# Designing a nanobody against a Bertelyvirus tape measure protein

The target is the tape measure protein of Bertelyvirus, possibly a single domain of it.

Target sequence: MLSRQTRTQHIVLVTVDPAKFTPEFMEEFRAHFFDYETIEEHIEHLGSLYGRGVIEGFPHEFIEGYGVAKEMGISFKTLVEQTELLYDYEEVEIRP

Starting nanobody, with both chains numbered sequentially: QVQLQESGGGLVQAGGSLRLSCAASGRTDSIKVIGWFRQAPGKEREFVAAVYWETGFTYNADSVKGRFTISRDNAKNTVSLQMNSLKPEDTAVYYCAAIDKNSPRRSRFDYWGQGTQVTVSS

A model of the two together, with the target as the first chain:
């Protein structure tokens, strides 16, 4: 058997309209989804969804928790997507 | 698999009200999100409203906020769209759609109904 580790990097530009992230929206999202306190936490979350291919990133796309992306001022752009083979990754500290 | 069947479409005068229903059947325990889209002739299908099956959280598109209310009837596996203050611009075929709990996507609706026509006259 032959095993190798790979690393994939996604650098994603996430744009939001901060005026759409009202106190009411932030409170509603915390009540039903995740306990995010800041808009930056939302940006990180959206970037992860887009980079992992969980959402498509189209302007009229409905995104769970946010509604229609364009109506929230949400947009995405891939800046980097690349994968490399790792040769000397023998011991990685992986918590249980 | 899930089947969706719309009902309640029809002809109504501007300013009037109409209530659409969507009956879900089959593997209804697999539904995560259920809601409504609409498509007018020559236009792209657009999101209208949705409700999260287990939490009851709702979202309405900006174009219908304050006029349309989505609700779920747990006892009958149905979702309703109460449409008030209807305008001619609301004329479209309305589709019920749902997201499966096991869908790897958070934005694609997996199941679609056949559609019901809503016509709003001046």

Every structure and binding outcome here comes from prediction rather than measurement.

## Mutant 1

Problem: What do F57Y in the binder's CDR2 loop and R106Y in CDR3 do?

Solution: The mutant is predicted to bind better and becomes the parent sequence. Tyr57 keeps phenylalanine's contacts with target Glu28, His32 and Phe33. Tyr106 loses arginine's salt bridge to target Glu64, but still lies against Leu49 and Val54 and keeps its backbone hydrogen bonds. Binder Ile99 now meets Glu64. A ring may suit the hydrophobic Leu49 patch, though neither substitution is tested alone.

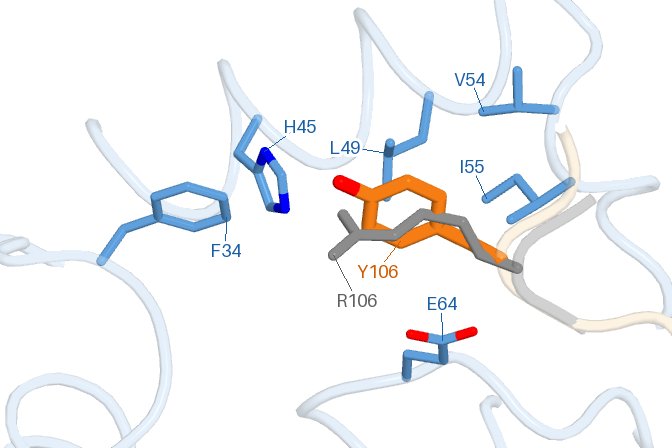
R106Y, with the old side chain gray, the new one orange, and target residues including Leu49, Val54 and Glu64 blue. Each close-up shows one of several predicted models, with close polar atoms joined by dashes; the discussion ignores those that don't recur across predictions.

## Mutant 2

Problem: How does R108P in CDR3 fare?

Solution: Predicted binding is far weaker, so the parent sequence stays. Arg108 only grazes target Glu56, yet the mutant cannot be placed reliably. So light a contact hardly explains this; proline may distort the loop's backbone.

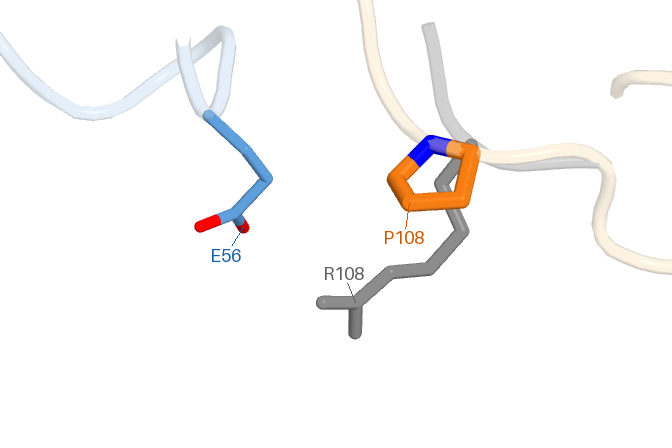
R108P, laid onto the parent sequence's pose, near target Glu56.

## Mutant 3

Problem: What follows from Y59W in CDR2 with S107R in CDR3?

Solution: The pair is computed to be highly unfavorable and is dropped. Tyr59 rests on target Phe62, Gly65 and Gly67, and Ser107 hydrogen-bonds to target Glu61, whereas the mutant has no dependable binding mode. Either larger side chain might crowd its site.

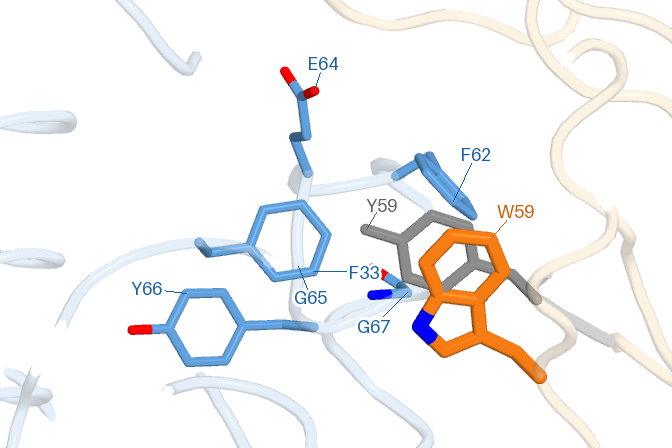
Y59W beside target Phe62, Gly65 and Gly67.

## Mutant 4

Problem: What if CDR3 takes S107Y and F109E?

Solution: This is expected to be a much weaker binder and is set aside. The substitutions remove the serine that bonds to target Glu61 and the ring that covers target Phe62, and no convincing pose emerges. Glutamate plausibly makes a poor partner for Phe62, although the bulky tyrosine could also contribute.

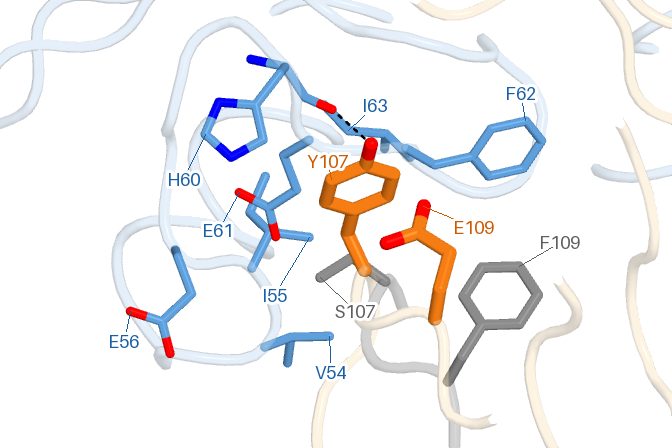
S107Y and F109E near target Glu56, Glu61 and Phe62.

## Mutant 5

Problem: How do K32H in CDR1 and Y57I in CDR2 affect binding?

Solution: They are predicted to diminish binding and are not kept. Binder His32 replaces a salt bridge to target Glu64 with a hydrogen bond and packing. Ile57 touches target His32 but loses Glu28 and Phe33, and several other contacts rearrange. Losing either the charge or the broad ring could be responsible.

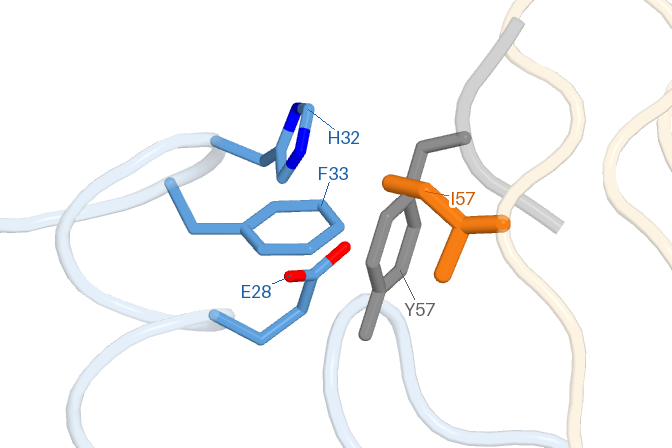
Y57I with target Glu28, His32 and Phe33.

## Mutant 6

Problem: What comes of P104T and Y106E, both in CDR3?

Solution: The mutant is predicted to bind worse, and the parent sequence stands. Position 104 skims target Val54 either way. Glu106 loses tyrosine's contact with target Leu49 and both backbone hydrogen bonds, and brings negative charge near target Glu64, which probably repels it.

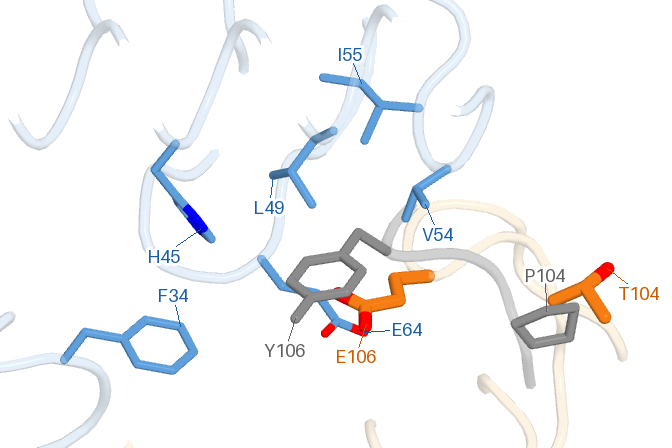
Y106E and P104T near target Leu49, Val54 and Glu64.

## Mutant 7

Problem: What does K32R in CDR1 do?

Solution: It is predicted to boost binding and joins the parent sequence. Both residues form a salt bridge with target Glu64, but arginine's longer reach and forked tip may give better geometry. Meanwhile, binder Thr55 gains contact with target His32, and binder Tyr59 moves its hydrogen bond from target Gly65 to Glu71.

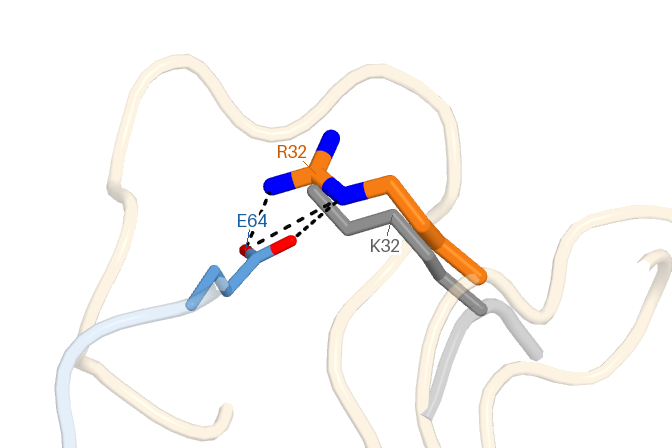
K32R beside target Glu64.

## Mutant 8

Problem: Where do R32D in CDR1 and P104W in CDR3 lead?

Solution: Predicted binding is much weaker, and both are discarded. Arg32 pairs with target Glu64 and Pro104 brushes target Val54, but the mutant's placement is uncertain. Reversing the charge opposite Glu64 is a likely cause, though tryptophan's effect cannot be separated.

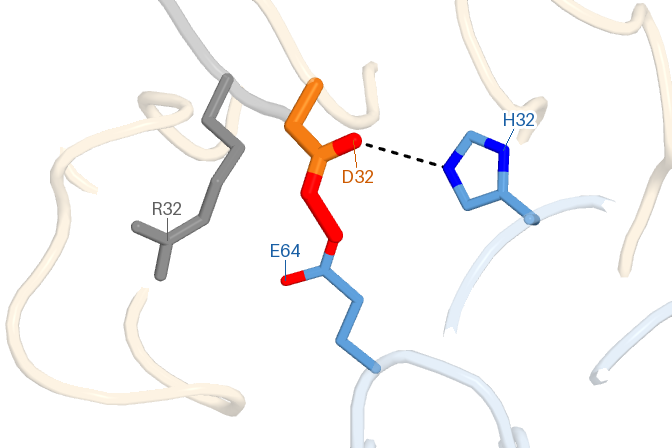
R32D with target His32 and Glu64.

## Mutant 9

Problem: What about P104R and R105H, neighbors in CDR3?

Solution: The pair is computed to be favorable and is carried forward. Both positions touch the target only lightly, around Val54, before and after. Elsewhere, binder Tyr52 switches its hydrogen bond from target Gly65 to Glu64, and binder Tyr59 returns to Gly65. These contacts offer no clear explanation.

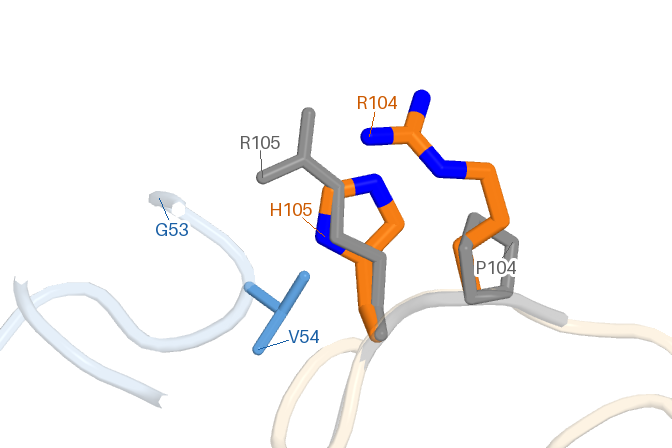
R105H and P104R near target Gly53 and Val54.

## Mutant 10

Problem: How does the binder respond to Y106M and F109A in CDR3?

Solution: It is predicted to bind far worse, so neither is retained. Met106 preserves tyrosine's contacts with target Leu49, Val54 and Glu64, backbone bonds included. Ala109 loses target Phe62 and finds no lasting partner. This suggests that the Phe109 ring matters, without isolating it.

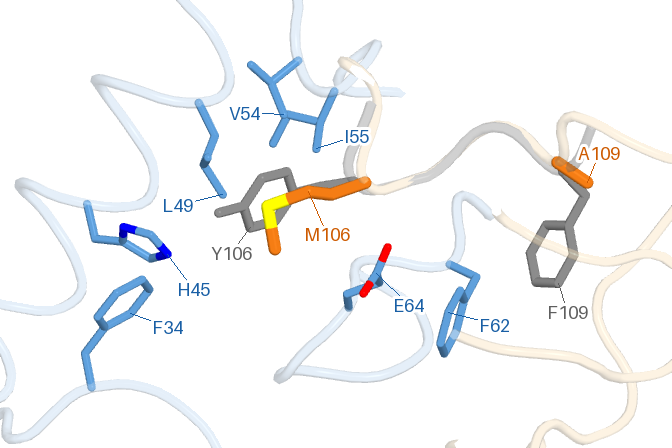
Y106M and F109A with target Leu49, Val54, Phe62 and Glu64.

## Mutant 11

Problem: What is the effect of Y59R in CDR2?

Solution: Predicted binding is about the same, and the parent sequence keeps Tyr59. Arginine stays against target Gly67, loses Phe62, and hydrogen-bonds to the backbone of Tyr66 instead of Gly65. Binder Tyr52 picks up a bond to Gly65, so gains may offset losses.

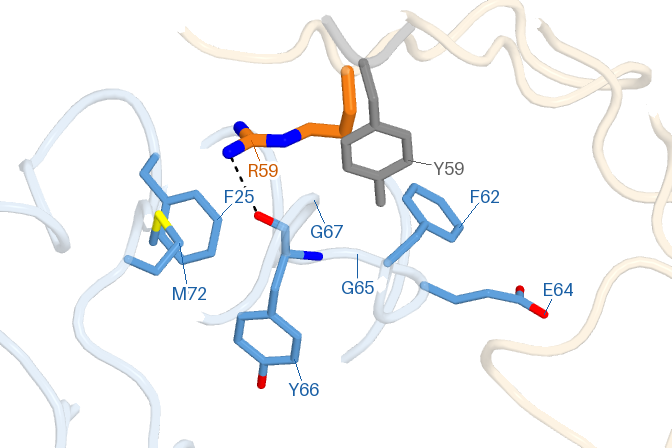
Y59R beside target Phe62, Gly65, Tyr66 and Gly67.

## Mutant 12

Problem: What happens with R32Y in CDR1 and Y106K in CDR3?

Solution: The mutant is expected to be a weaker binder and is dropped. Tyr32 cannot form the salt bridge to target Glu64, and Lys106 gives up the backbone bonds and the packing against target Leu49 and Val54. The nanobody shifts, and new contacts, including a salt bridge from binder Glu44 to target Lys70, apparently fail to compensate.

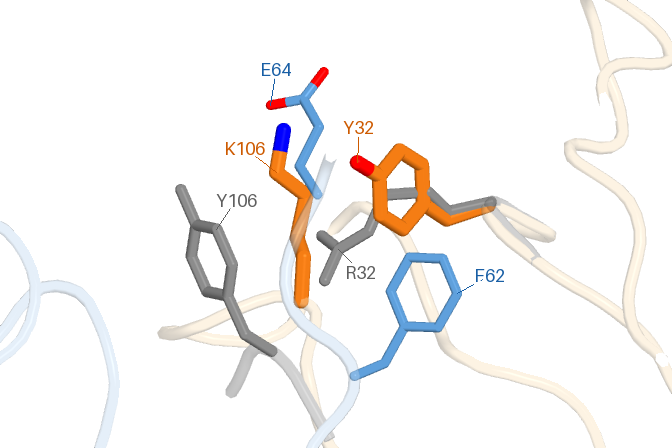
Y106K and R32Y near target Phe62 and Glu64, with the old binder laid onto the new pose.

## Mutant 13

Problem: How does R104N in CDR3 compare?

Solution: Predicted binding is essentially unchanged, and Arg104 stays. Either residue merely brushes target Val54, so the positive charge seems to add little here.

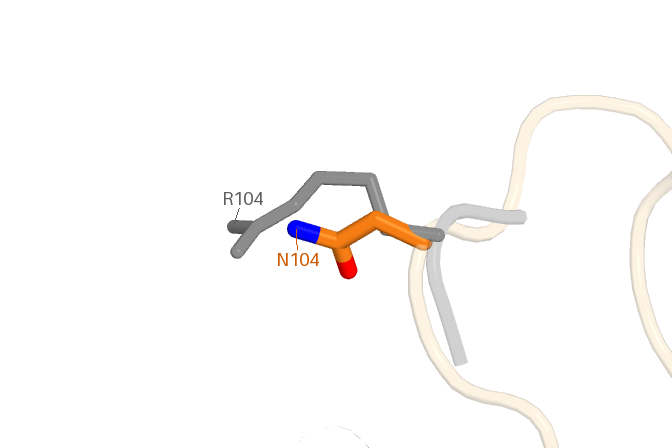
R104N, with no target residue close enough to draw.

## Mutant 14

Problem: What does Y57N in CDR2 bring?

Solution: It is computed to be unfavorable, so Tyr57 remains. Asparagine hydrogen-bonds to target Glu28 and His32, but packs only against His32, whereas tyrosine also spans Glu28 and Phe33. A broad aromatic surface appears to be worth more on this helix than the new polar bonds.

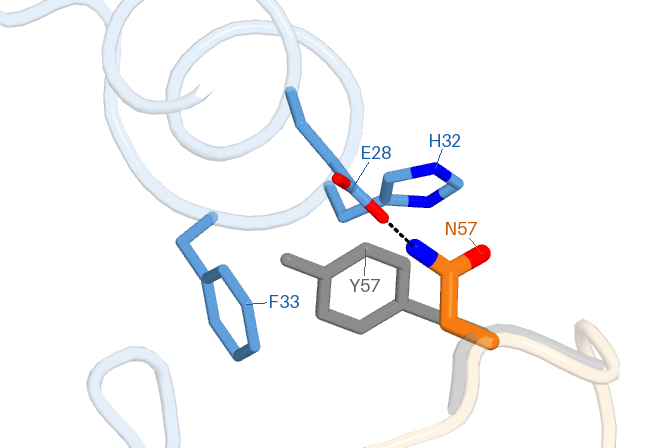
Y57N with target Glu28, His32 and Phe33.

## Mutant 15

Problem: What if Y57K in CDR2 accompanies S107N in CDR3?

Solution: Predicted binding is weaker, and the parent sequence is unchanged. Lys57 forms a salt bridge with target Glu28 but loses Phe33. Asn107 keeps the hydrogen bond to target Glu61 and adds contact with Ile55. The missing ring is the likelier cause, since isoleucine and asparagine at 57 also lose Phe33.

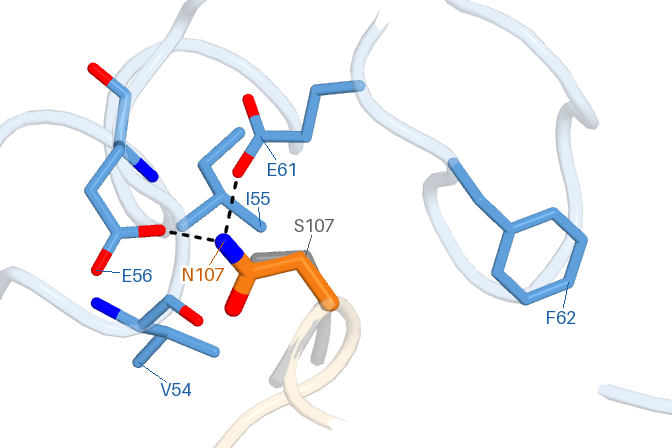
S107N near target Ile55 and Glu61.

## Mutant 16

Problem: What does R32K in CDR1 do in the current parent sequence?

Solution: It is predicted to diminish binding, so Arg32 is retained. Lysine still forms the salt bridge to target Glu64, leaving the difference unexplained by contacts. The result agrees with mutant 7, suggesting that shape matters alongside charge.

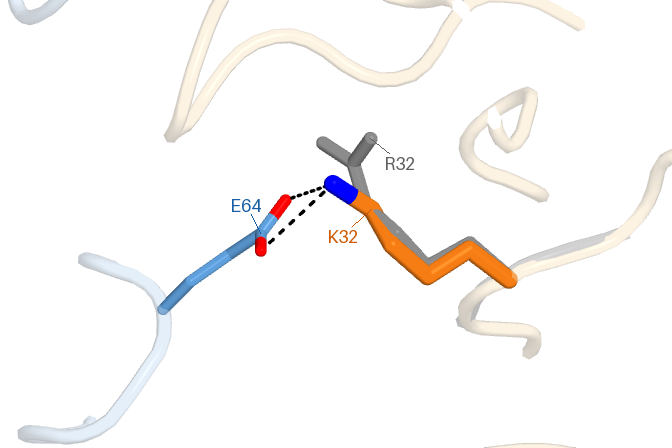
R32K beside target Glu64.

## Mutant 17

Problem: How do Y52R in CDR2 and H105W in CDR3 fare?

Solution: Predicted binding is stronger, and both are kept. Trp105 lies across target Val54, Ile55 and Glu56, where histidine makes only glancing contact with the target. Binder Arg52 stays against target Phe33, trading tyrosine's hydrogen bond to Glu64 for one to the backbone of His32. Binder Arg104 also bonds to the backbone of the target's own Arg52. Tryptophan's larger surface may help, but the credit cannot be divided.

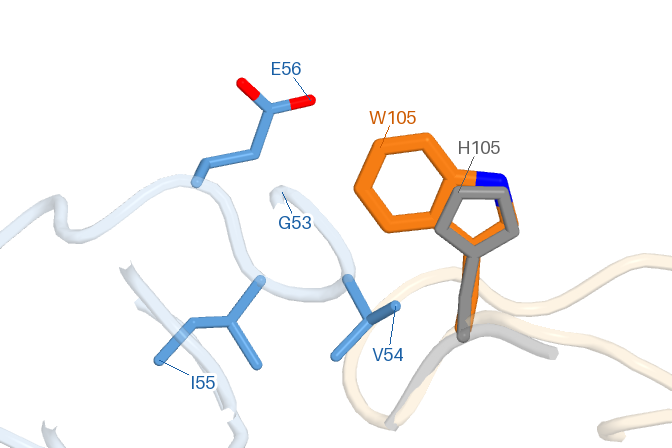
H105W with target Gly53, Val54, Ile55 and Glu56.

## What this target wants from a binder

Mutant 17 is the best design overall and is predicted to bind far better than the start. It carries K32R, Y52R, F57Y, P104R, R105W and R106Y.

Final sequence: QVQLQESGGGLVQAGGSLRLSCAASGRTDSIRVIGWFRQAPGKEREFVAAVRWETGYTYNADSVKGRFTISRDNAKNTVSLQMNSLKPEDTAVYYCAAIDKNSRWYSRFDYWGQGTQVTVSS

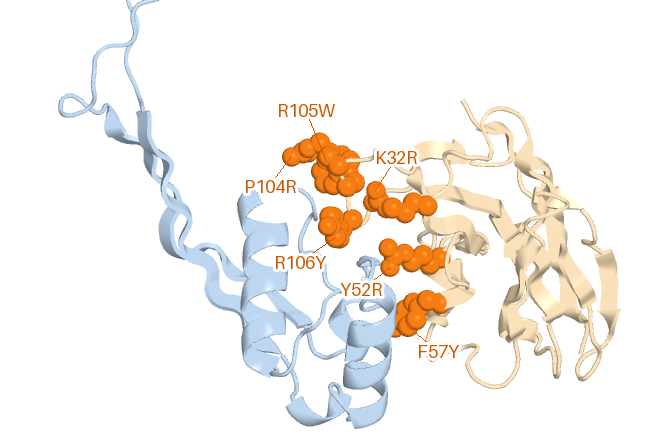
The final complex, with the target pale blue, the binder pale orange, and side chains that differ from the start as orange spheres.

The predictions favor aromatic side chains at several binder positions: Tyr57 on target His32 and Phe33, Tyr106 on Leu49 and Val54, Phe109 on Phe62, and Trp105 along Val54 to Glu56. Only position 57 is tested alone; Trp105, for instance, arrives together with binder Arg52.

Among polar contacts, they favor a positive residue at binder position 32 facing target Glu64, with arginine ahead of lysine. The best design also preserves backbone bonds from position 106 to target Val54 and Glu64, a small hydrogen-bonding residue at 107 for target Glu61, and Arg108 opposite target Glu56. Binder position 59 tolerates arginine, and 104 tolerates asparagine.

The predictions disfavor proline at 108 and nonaromatic replacements at 57. On the less direct evidence of paired substitutions, they also disfavor acidic residues at 32, 106 or 109, losing the ring at 109, and bulky side chains at 107.